Student: Which surface does this antibody Fv cover on its target, a RelE/ParE family toxin of a type II toxin-antitoxin system from Hyphomicrobiales?

Target: MKHRLTPKADTDIAGILRSTRKMFGPQQVLAYAKIISDGIDMVASDPNRVNCRVQDDVGAGVKSFHLEHVSARKGSASHQLFFVLKPDEDGQEEVVILSVLHDRMTPRRRLARVLRDEEVELPTASDPRR

Starting heavy and light chains: VH: QVQLTESGPGLVAPSQSLSITCTVSGFLRTFSIDHWVRQPPGKGLEWLVVIFNRGFTLYNSALKSRLSISKDNSKSQVFLKMNSLQTDDTAMYYCAREQSGFYWGQGTTLTVSS VL: DIELTQSPATLSVTPGDSVSLSCRASQSVGNNLHWYQQKSHESPRLLIKYVSTLESGIPSRFSGSGSGTDFTLSINSVETEDFGMYFCQQDLFSPLTFGGGTKLEIK

Predicted starting complex, target first:
Amino acid sequence: MKHRLTPKADTDIAGILRSTRKMFGPQQVLAYAKIISDGIDMVASDPNRVNCRVQDDVGAGVKSFHLEHVSARKGSASHQLFFVLKPDEDGQEEVVILSVLHDRMTPRRRLARVLRDEEVELPTASDPRR
Amino acid sequence: QVQLTESGPGLVAPSQSLSITCTVSGFLRTFSIDHWVRQPPGKGLEWLVVIFNRGFTLYNSALKSRLSISKDNSKSQVFLKMNSLQTDDTAMYYCAREQSGFYWGQGTTLTVSS
Amino acid sequence: DIELTQSPATLSVTPGDSVSLSCRASQSVGNNLHWYQQKSHESPRLLIKYVSTLESGIPSRFSGSGSGTDFTLSINSVETEDFGMYFCQQDLFSPLTFGGGTKLEIK
Repeated sequence: MKHRLTPKADTDIAGILRSTRKMFGPQQVLAYAKIISDGIDMVASDPNRVNCRVQDDVGAGVKSFHLEHVSARKGSASHQLFFVLKPDEDGQEEVVILSVLHDRMTPRRRLARVLRDEEVELPTASDPRR
Repeated sequence: QVQLTESGPGLVAPSQSLSITCTVSGFLRTFSIDHWVRQPPGKGLEWLVVIFNRGFTLYNSALKSRLSISKDNSKSQVFLKMNSLQTDDTAMYYCAREQSGFYWGQGTTLTVSS
Repeated sequence: DIELTQSPATLSVTPGDSVSLSCRASQSVGNNLHWYQQKSHESPRLLIKYVSTLESGIPSRFSGSGSGTDFTLSINSVETEDFGMYFCQQDLFSPLTFGGGTKLEIK
């Protein structure tokens, strides 16, 4: 399946790699970039795999994939891919990587702008969230 | 399949600058991990640099002062610039993309000669 | 920089022979060791990643083993299309480095 990154996802990845270089050195940058790349490929190959979790309380059709599942080793990564499926210019489904967020980040707040930019429907006020 | 094609000047004089373009076709994506590697005639491979998204880069420290790399995702192109060329910079220059596998270009020859 | 020392420099064999190529690292690279084949006038081709994992499309007569500082590429029953240069490469430490290569030639 085709895929693309939003500008936010692209910025998120750059920030993650910059932080990785600062905290762990340049060798770990390449290793973590490969984890991110492989995770994107896994989502694009099967966006409905068991490790892709439904996140409809964040936005209509939003799913997440935790990058720890790239190696199948718990704790091997601290970030999640957030994505949706949308038609491309030819009407074929494509995976849109909305953002890459650290486990400690709140997706609802962090994704609101990119979801609007991608014309993804947000949860309505008539459906209160806790 | 991803295909990479390098294009460069071929022959340059010492002290001039090299500019090589890697054009990527086939399966394309906005996040990629792109390398430049060179191979002097009859010698081994020397890694130069890797570029990620947004121009984040890691350089071979021995060459960092002379190297500059950038990419234009809208054109699917990666650019290498190397300044202050010497005759020992004569080599085959390859771009390589890491994307569900490692994809090499066919290479472009640089000869540095007066 | 991590030095990768390959031996032998040249290996002359008859098709059907089985061979092993050695790569030794100046310090441990863990499992971050990869093998490439390069035929004359061609780009390098990835054979084996992470010591022992065959790249898609690589014949099963190729195998890799080792750990830490000592690594081996094995070819069971060499075929005429196998001759060329073989390089090991590490990507644990910056800069990424390649071995000097082993030339596999047909006797």

Tutor: It covers a strand around L5 and helical surface from D10 to D41, where hydrophobic residues lie among charged ones. Numbering is sequential along each chain, and I label antibody residues heavy or light; the others are the target's. Every structure and binding outcome here is predicted, not measured.

Student: Heavy G55, in CDR-H2, has no lasting contact with the target. In the model, does G55S tighten or loosen the complex?

Tutor: It tightens it, and this variant becomes the baseline. The serine makes no lasting contact either, while heavy R29 gains packing against L5 and I40 and some other contacts fade. Serine may restrict the loop's shape, but the contacts don't settle the reason.

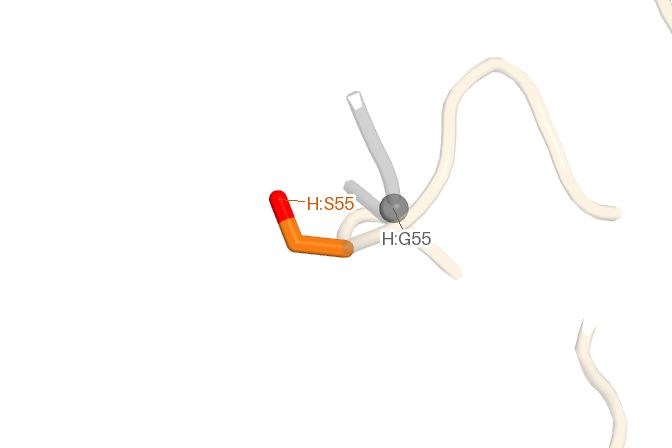
Heavy G55S, with no target residue near enough to draw; close-ups show old side chains in gray, new ones in orange and target residues in blue. Each close-up shows one of several predicted models, with close polar atoms joined by dashes; the description keeps to bonds found in a majority of the models.

Student: Heavy R29 hydrogen-bonds to H3 and S37 and forms a salt bridge with D41. Heavy I33 lies against A33 and K34, heavy E98 against K34, and light F93 grazes Q27. Tighter or looser predicted binding after heavy R29L, I33D and E98A with light F93L?

Tutor: Far looser. The model finds no reliable placement for the antibody, so there are no new contacts to read. Removing the arginine's polar bonds and putting a charge beside A33 are both plausible costs.

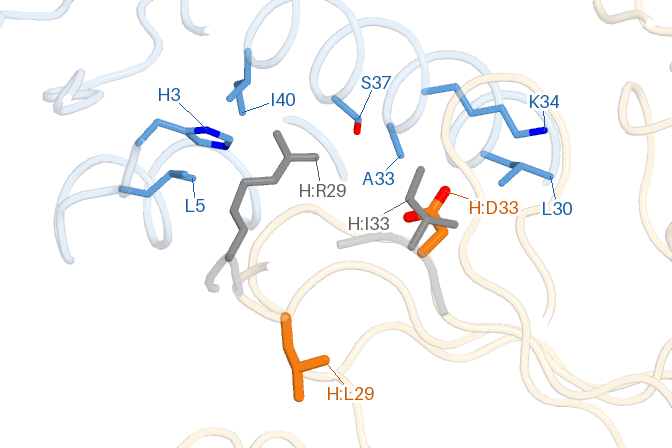
Heavy R29L and I33D laid onto the baseline's pose, near target H3, A33, K34 and S37.

Student: Light S94 hydrogen-bonds to Q27 through its backbone. Would light S94A with heavy R29L and I33W, at those same two sites, be predicted to bind better or worse than the baseline?

Tutor: Much worse. The antibody sits differently, with heavy W33 against L17 and A33 and light A94 against L30. Heavy L29 only brushes H3. Leucine cannot replace arginine's polar bonds, which may explain part of the loss.

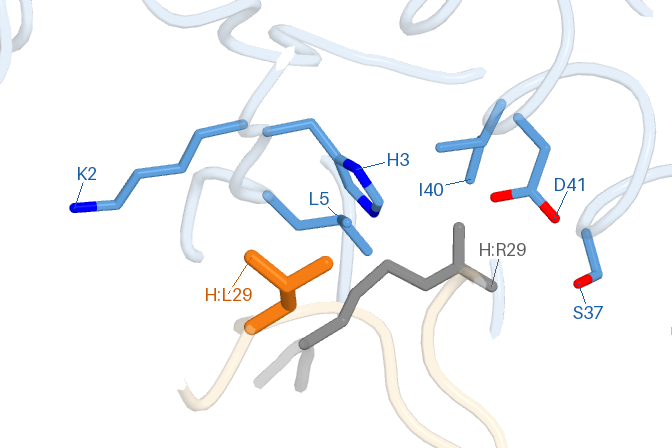
Heavy R29L beside target H3, L5, S37 and D41.

Student: Heavy S32 and R54 have no stable contacts in the baseline. If heavy S32L and R54N join I33W, beside A33 and K34, would predicted binding suffer?

Tutor: No, it would hold about steady, so the baseline stays. Heavy W33 spreads across L30, A33, K34 and S37, heavy N54 meets A14, and heavy L32 stays unengaged. Heavy F27 loses K2 and H3, perhaps offsetting the gains. Tryptophan evidently can fit here.

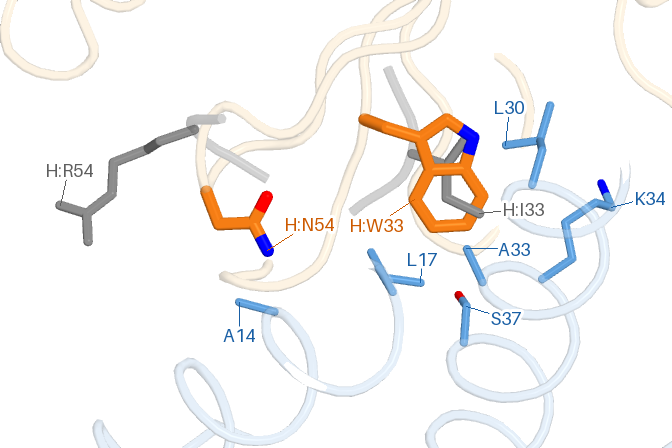
Heavy I33W and R54N with target A14, L30, A33, K34 and S37.

Student: Heavy E98 touches K34 but is also near the like-charged D38, and light N31 skims R73. Do heavy E98S and light N31S, together with R29L at the heavy arginine bridging to D41, tighten or loosen the modelled complex?

Tutor: They loosen it. Heavy L29 and light S31 hold no contact, and heavy S98 hardly reaches K34. Each variant with R29L has lost ground, which suggests the arginine matters in this pose, though it never changes alone.

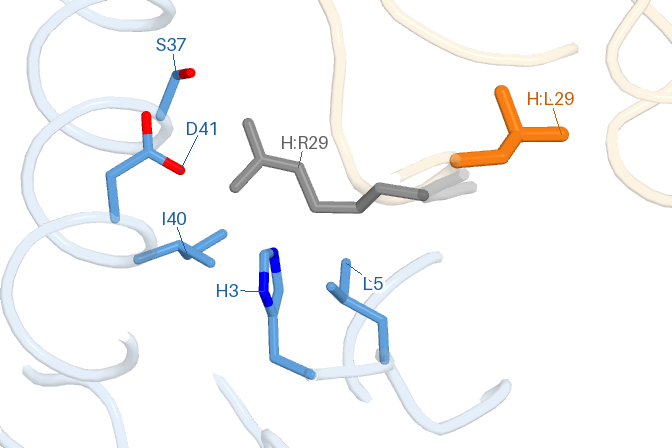
Heavy R29L near target H3, S37, I40 and D41.

Student: Heavy F56 rests against R21 and V29, heavy L58 against P26 and L30, and heavy L28 has no regular partner. Tighter or looser in the prediction after heavy L28S, F56Y and L58V?

Tutor: Much looser, and the antibody moves on the target. Heavy Y56 keeps the old partners and adds L17, and heavy S28 grazes H3, but heavy V58 loses touch. Valine may be too short for that hydrophobic patch, though any of these mutations could contribute.

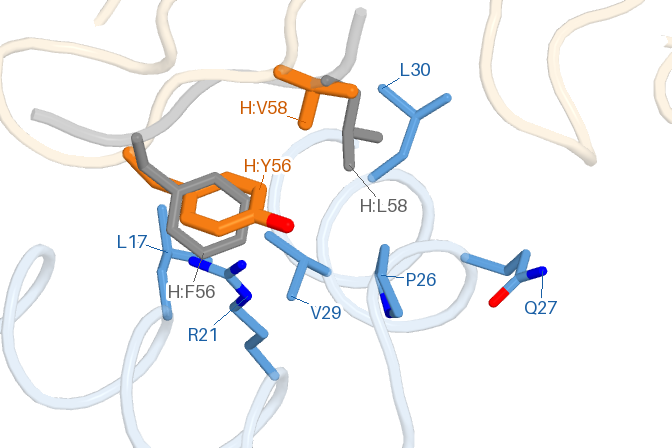
Heavy F56Y and L58V with target L17, R21, P26, V29 and L30.

Student: Heavy T57 has no lasting contact, while heavy I33 and E98 both lean on K34. Would heavy I33W, T57L and E98G be predicted to bind better or worse than the baseline?

Tutor: Better, and all three carry forward. In a changed pose, heavy W33 covers L30, A33 and K34 and hydrogen-bonds to S37. The backbone of heavy L57 bonds to R21, and heavy R29 lets go of H3 and pairs backbone to backbone with L5. Heavy G98 touches nothing, but it may relieve repulsion from D38 and make room for the tryptophan.

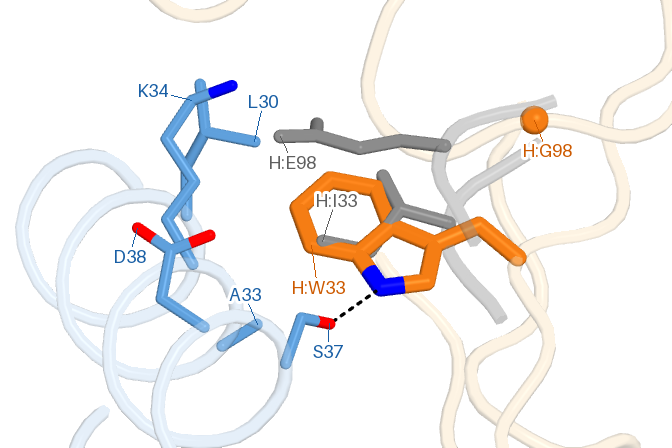
Heavy I33W and E98G with target L30, A33, K34, S37 and D38.

Student: Heavy N53 hydrogen-bonds to D10, heavy R54 is unengaged, and the backbone of light L92 bonds to Q27. With heavy N53G and R54N plus light L92F, would modelled binding suffer?

Tutor: No, it would actually improve, giving a new baseline. Heavy G53 only brushes D10, but heavy N54 bonds to it through backbone and side chain, and heavy S55 joins in. Light F92 lightly touches Q27 and L30. Glycine may let the loop turn more hydrogen-bond donors toward the aspartate.

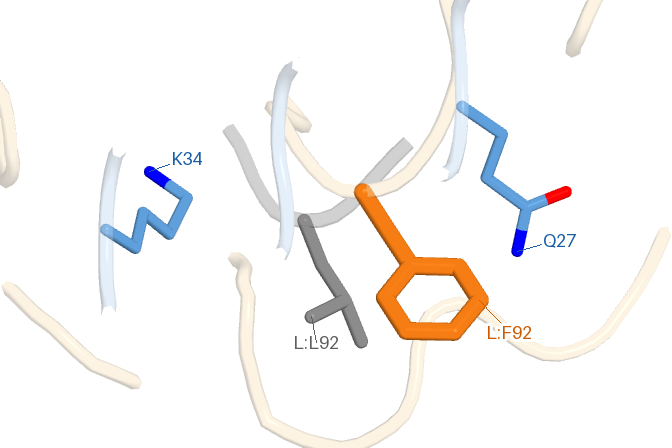
Light L92F near target Q27 and K34.

Student: Heavy N54 now holds D10, and heavy F56 lies along A14, L17, R18 and R21. Heavy Q99 touches S37, and light S94 touches P26. Do heavy N54G, F56Y and Q99K with light S94A tighten or loosen the computed complex?

Tutor: Neither; it is essentially unchanged, and we keep the baseline. Heavy K99 forms salt bridges with D38 and D41, heavy G54 keeps the backbone bond to D10, heavy Y56 trades R21 for V29, and light A94 skims Q27 and L30. Heavy W33 and L57 lose their hydrogen bonds, so gains and losses may cancel.

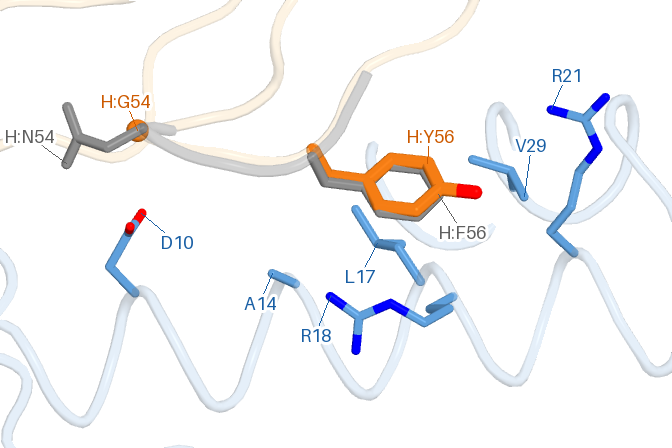
Heavy F56Y and N54G with target D10, A14, L17, R18, R21 and V29.

Student: Heavy F31 nestles among L5, I13, I36, S37 and I40, its backbone bonded to H3. Tighter or looser predicted binding after heavy F31R alone?

Tutor: Far looser. The arginine bonds to H3 and S37 and forms a salt bridge with D41, but gives up I13 and I36, while heavy F56 loses R18 and R21. The likely lesson is that polar bonds at the rim cannot pay for leaving a hydrophobic pocket poorly filled.

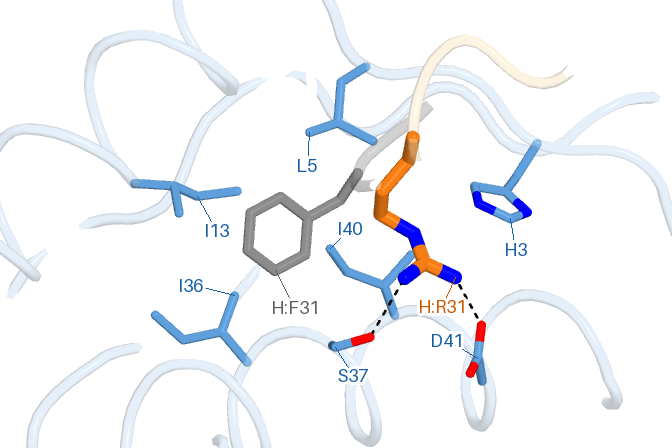
Heavy F31R among target L5, I13, I36, I40 and D41.

Student: Heavy R29 pairs with the L5 backbone, heavy W33 bonds to S37, heavy G53 grazes D10, and heavy F56 spans A14 to R21. Is heavy R29K, W33F, G53D and F56I expected to bind better or worse than the baseline?

Tutor: Much worse. Heavy K29 just brushes H3 and R4, heavy F33 keeps A33 and K34 but cannot bond to S37, and heavy I56 retains only R18. Heavy D53 makes no contact, and its charge may repel D10, which loses its bond to the heavy N54 backbone. The blame can't be divided.

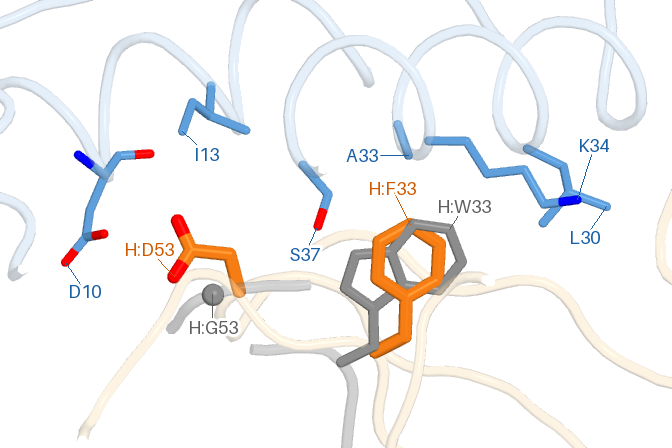
Heavy W33F and G53D with target D10, A33, K34 and S37.

Student: Heavy F31 fills its pocket, and heavy F52 touches L17, V29 and A33. Light S94 meets P26, and light L96 meets L30. With heavy F31M and F52V plus light S94A and L96I, would predicted binding suffer?

Tutor: No, it would improve, and this becomes the baseline. Heavy M31 keeps the phenylalanine's partners, as suits a flexible hydrophobic side chain. Light A94 takes up L30, and the heavy S55 backbone bonds to R18. Heavy V52 and light I96 lose contact, so the gain is hard to explain; less bulk may let neighbours settle.

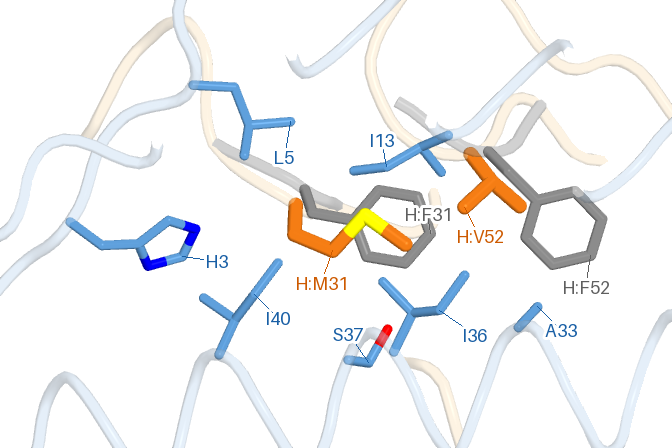
Heavy F31M and F52V with target L5, I13, A33, I36 and I40.

Student: Heavy F27 and V52 have no lasting contacts, while heavy W33 covers L30, A33 and K34 and bonds to S37. Do heavy F27Y, W33Q and V52H tighten or loosen the modelled complex?

Tutor: They loosen it greatly. Heavy H52 reaches L17 and A33 and heavy Y27 grazes H3, but heavy Q33 scarcely meets A33 and K34. The backbone bonds to H3 and L5 also go. Losing the broad tryptophan ring is a plausible cause, though it isn't isolated.

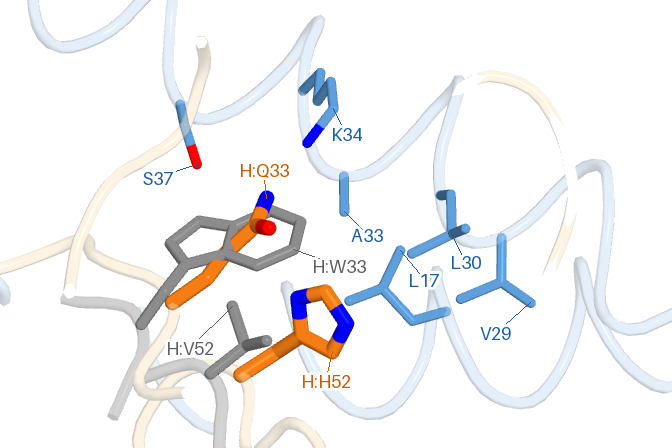
Heavy W33Q and V52H with target L17, L30, A33, K34 and S37.

Student: The heavy L57 backbone bonds to R21, heavy L58 touches L30, and light F93 touches Q27. Tighter or looser in the model after heavy L57M and L58G with light F93L?

Tutor: Looser. Light L93 still meets Q27, but heavy M57 only skims R21 and heavy G58 loses L30. As with valine earlier, shortening heavy L58 accompanies a loss, suggesting its reach is useful.

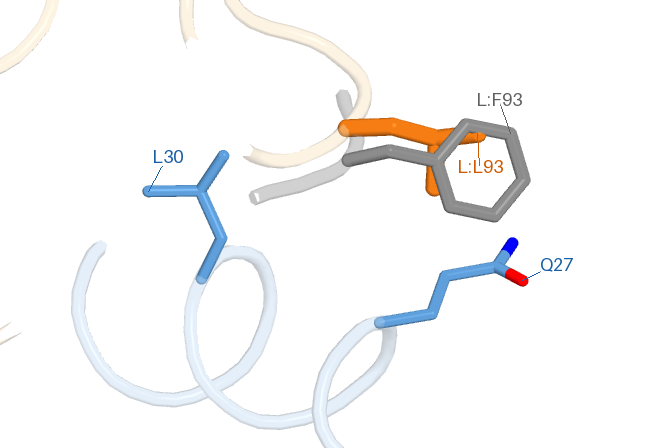
Light F93L beside target Q27 and L30.

Student: Heavy N54 rests against D10 and bonds to it through the backbone. Would heavy N54Y be predicted to bind better or worse than the baseline?

Tutor: Neither; about the same, so asparagine stays. Tyrosine keeps those contacts, touches L5 and bonds to its backbone. Glycine also kept the backbone bond to D10, so that bond may matter more than the side chain.

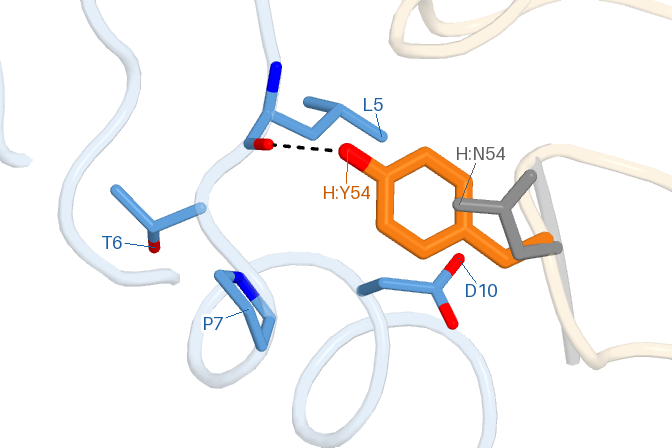
Heavy N54Y near target L5, T6, P7 and D10.

Student: Heavy S100, in CDR-H3, just brushes K34. With heavy S100L, would computed binding suffer?

Tutor: No, it would hold steady, and the baseline stands. Leucine finds no lasting partner, and heavy Q99 swaps its bond to D38 for contact with S37. The position seems peripheral.

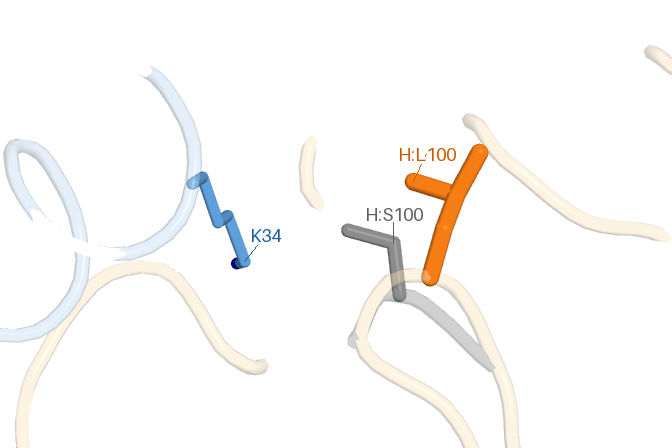
Heavy S100L near target K34.

Student: Which design comes out best overall?

Tutor: The one with heavy F31M, I33W, F52V, N53G, R54N, G55S, T57L and E98G, and light L92F, S94A and L96I. It is predicted to bind far better than the start, with a confidently modelled interface.

Final sequences: VH: QVQLTESGPGLVAPSQSLSITCTVSGFLRTMSWDHWVRQPPGKGLEWLVVIVGNSFLLYNSALKSRLSISKDNSKSQVFLKMNSLQTDDTAMYYCARGQSGFYWGQGTTLTVSS VL: DIELTQSPATLSVTPGDSVSLSCRASQSVGNNLHWYQQKSHESPRLLIKYVSTLESGIPSRFSGSGSGTDFTLSINSVETEDFGMYFCQQDFFAPITFGGGTKLEIK

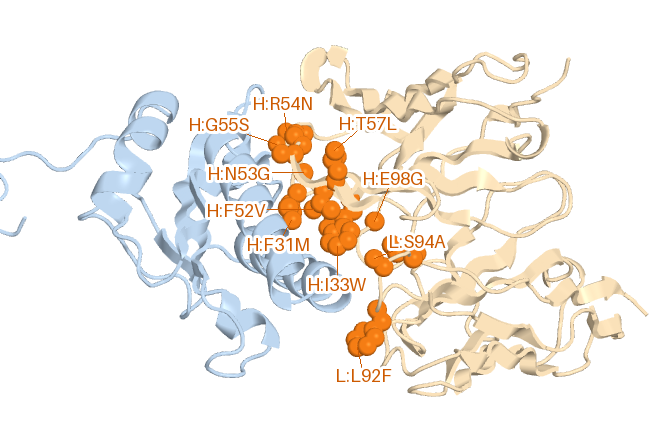
The whole final complex, with the target pale blue, the binder pale orange and side chains that differ from the start as orange spheres.

Student: So what does this target want from a binder?

Tutor: The predictions favor a hydrophobic side chain at heavy 31, methionine or phenylalanine, in the pocket of L5, I13, I36 and I40. They favor tryptophan at heavy 33, across L30, A33 and K34 and bonded to S37, an aromatic ring at heavy 56 along L17, R18 and R21, and leucine at heavy 58 against L30.

Around that core, the heavy backbone bonds to H3, L5, D10 and R21, heavy S55 bonds to D10, and light N32 and D91 hold K34. Heavy 54 and 100 appear tolerant.

The clearest thing to avoid is arginine in the hydrophobic pocket, even when it gains a salt bridge. On evidence from combined mutations, the predictions also discourage replacing heavy R29, shrinking heavy W33 or L58, and placing an acid beside D10.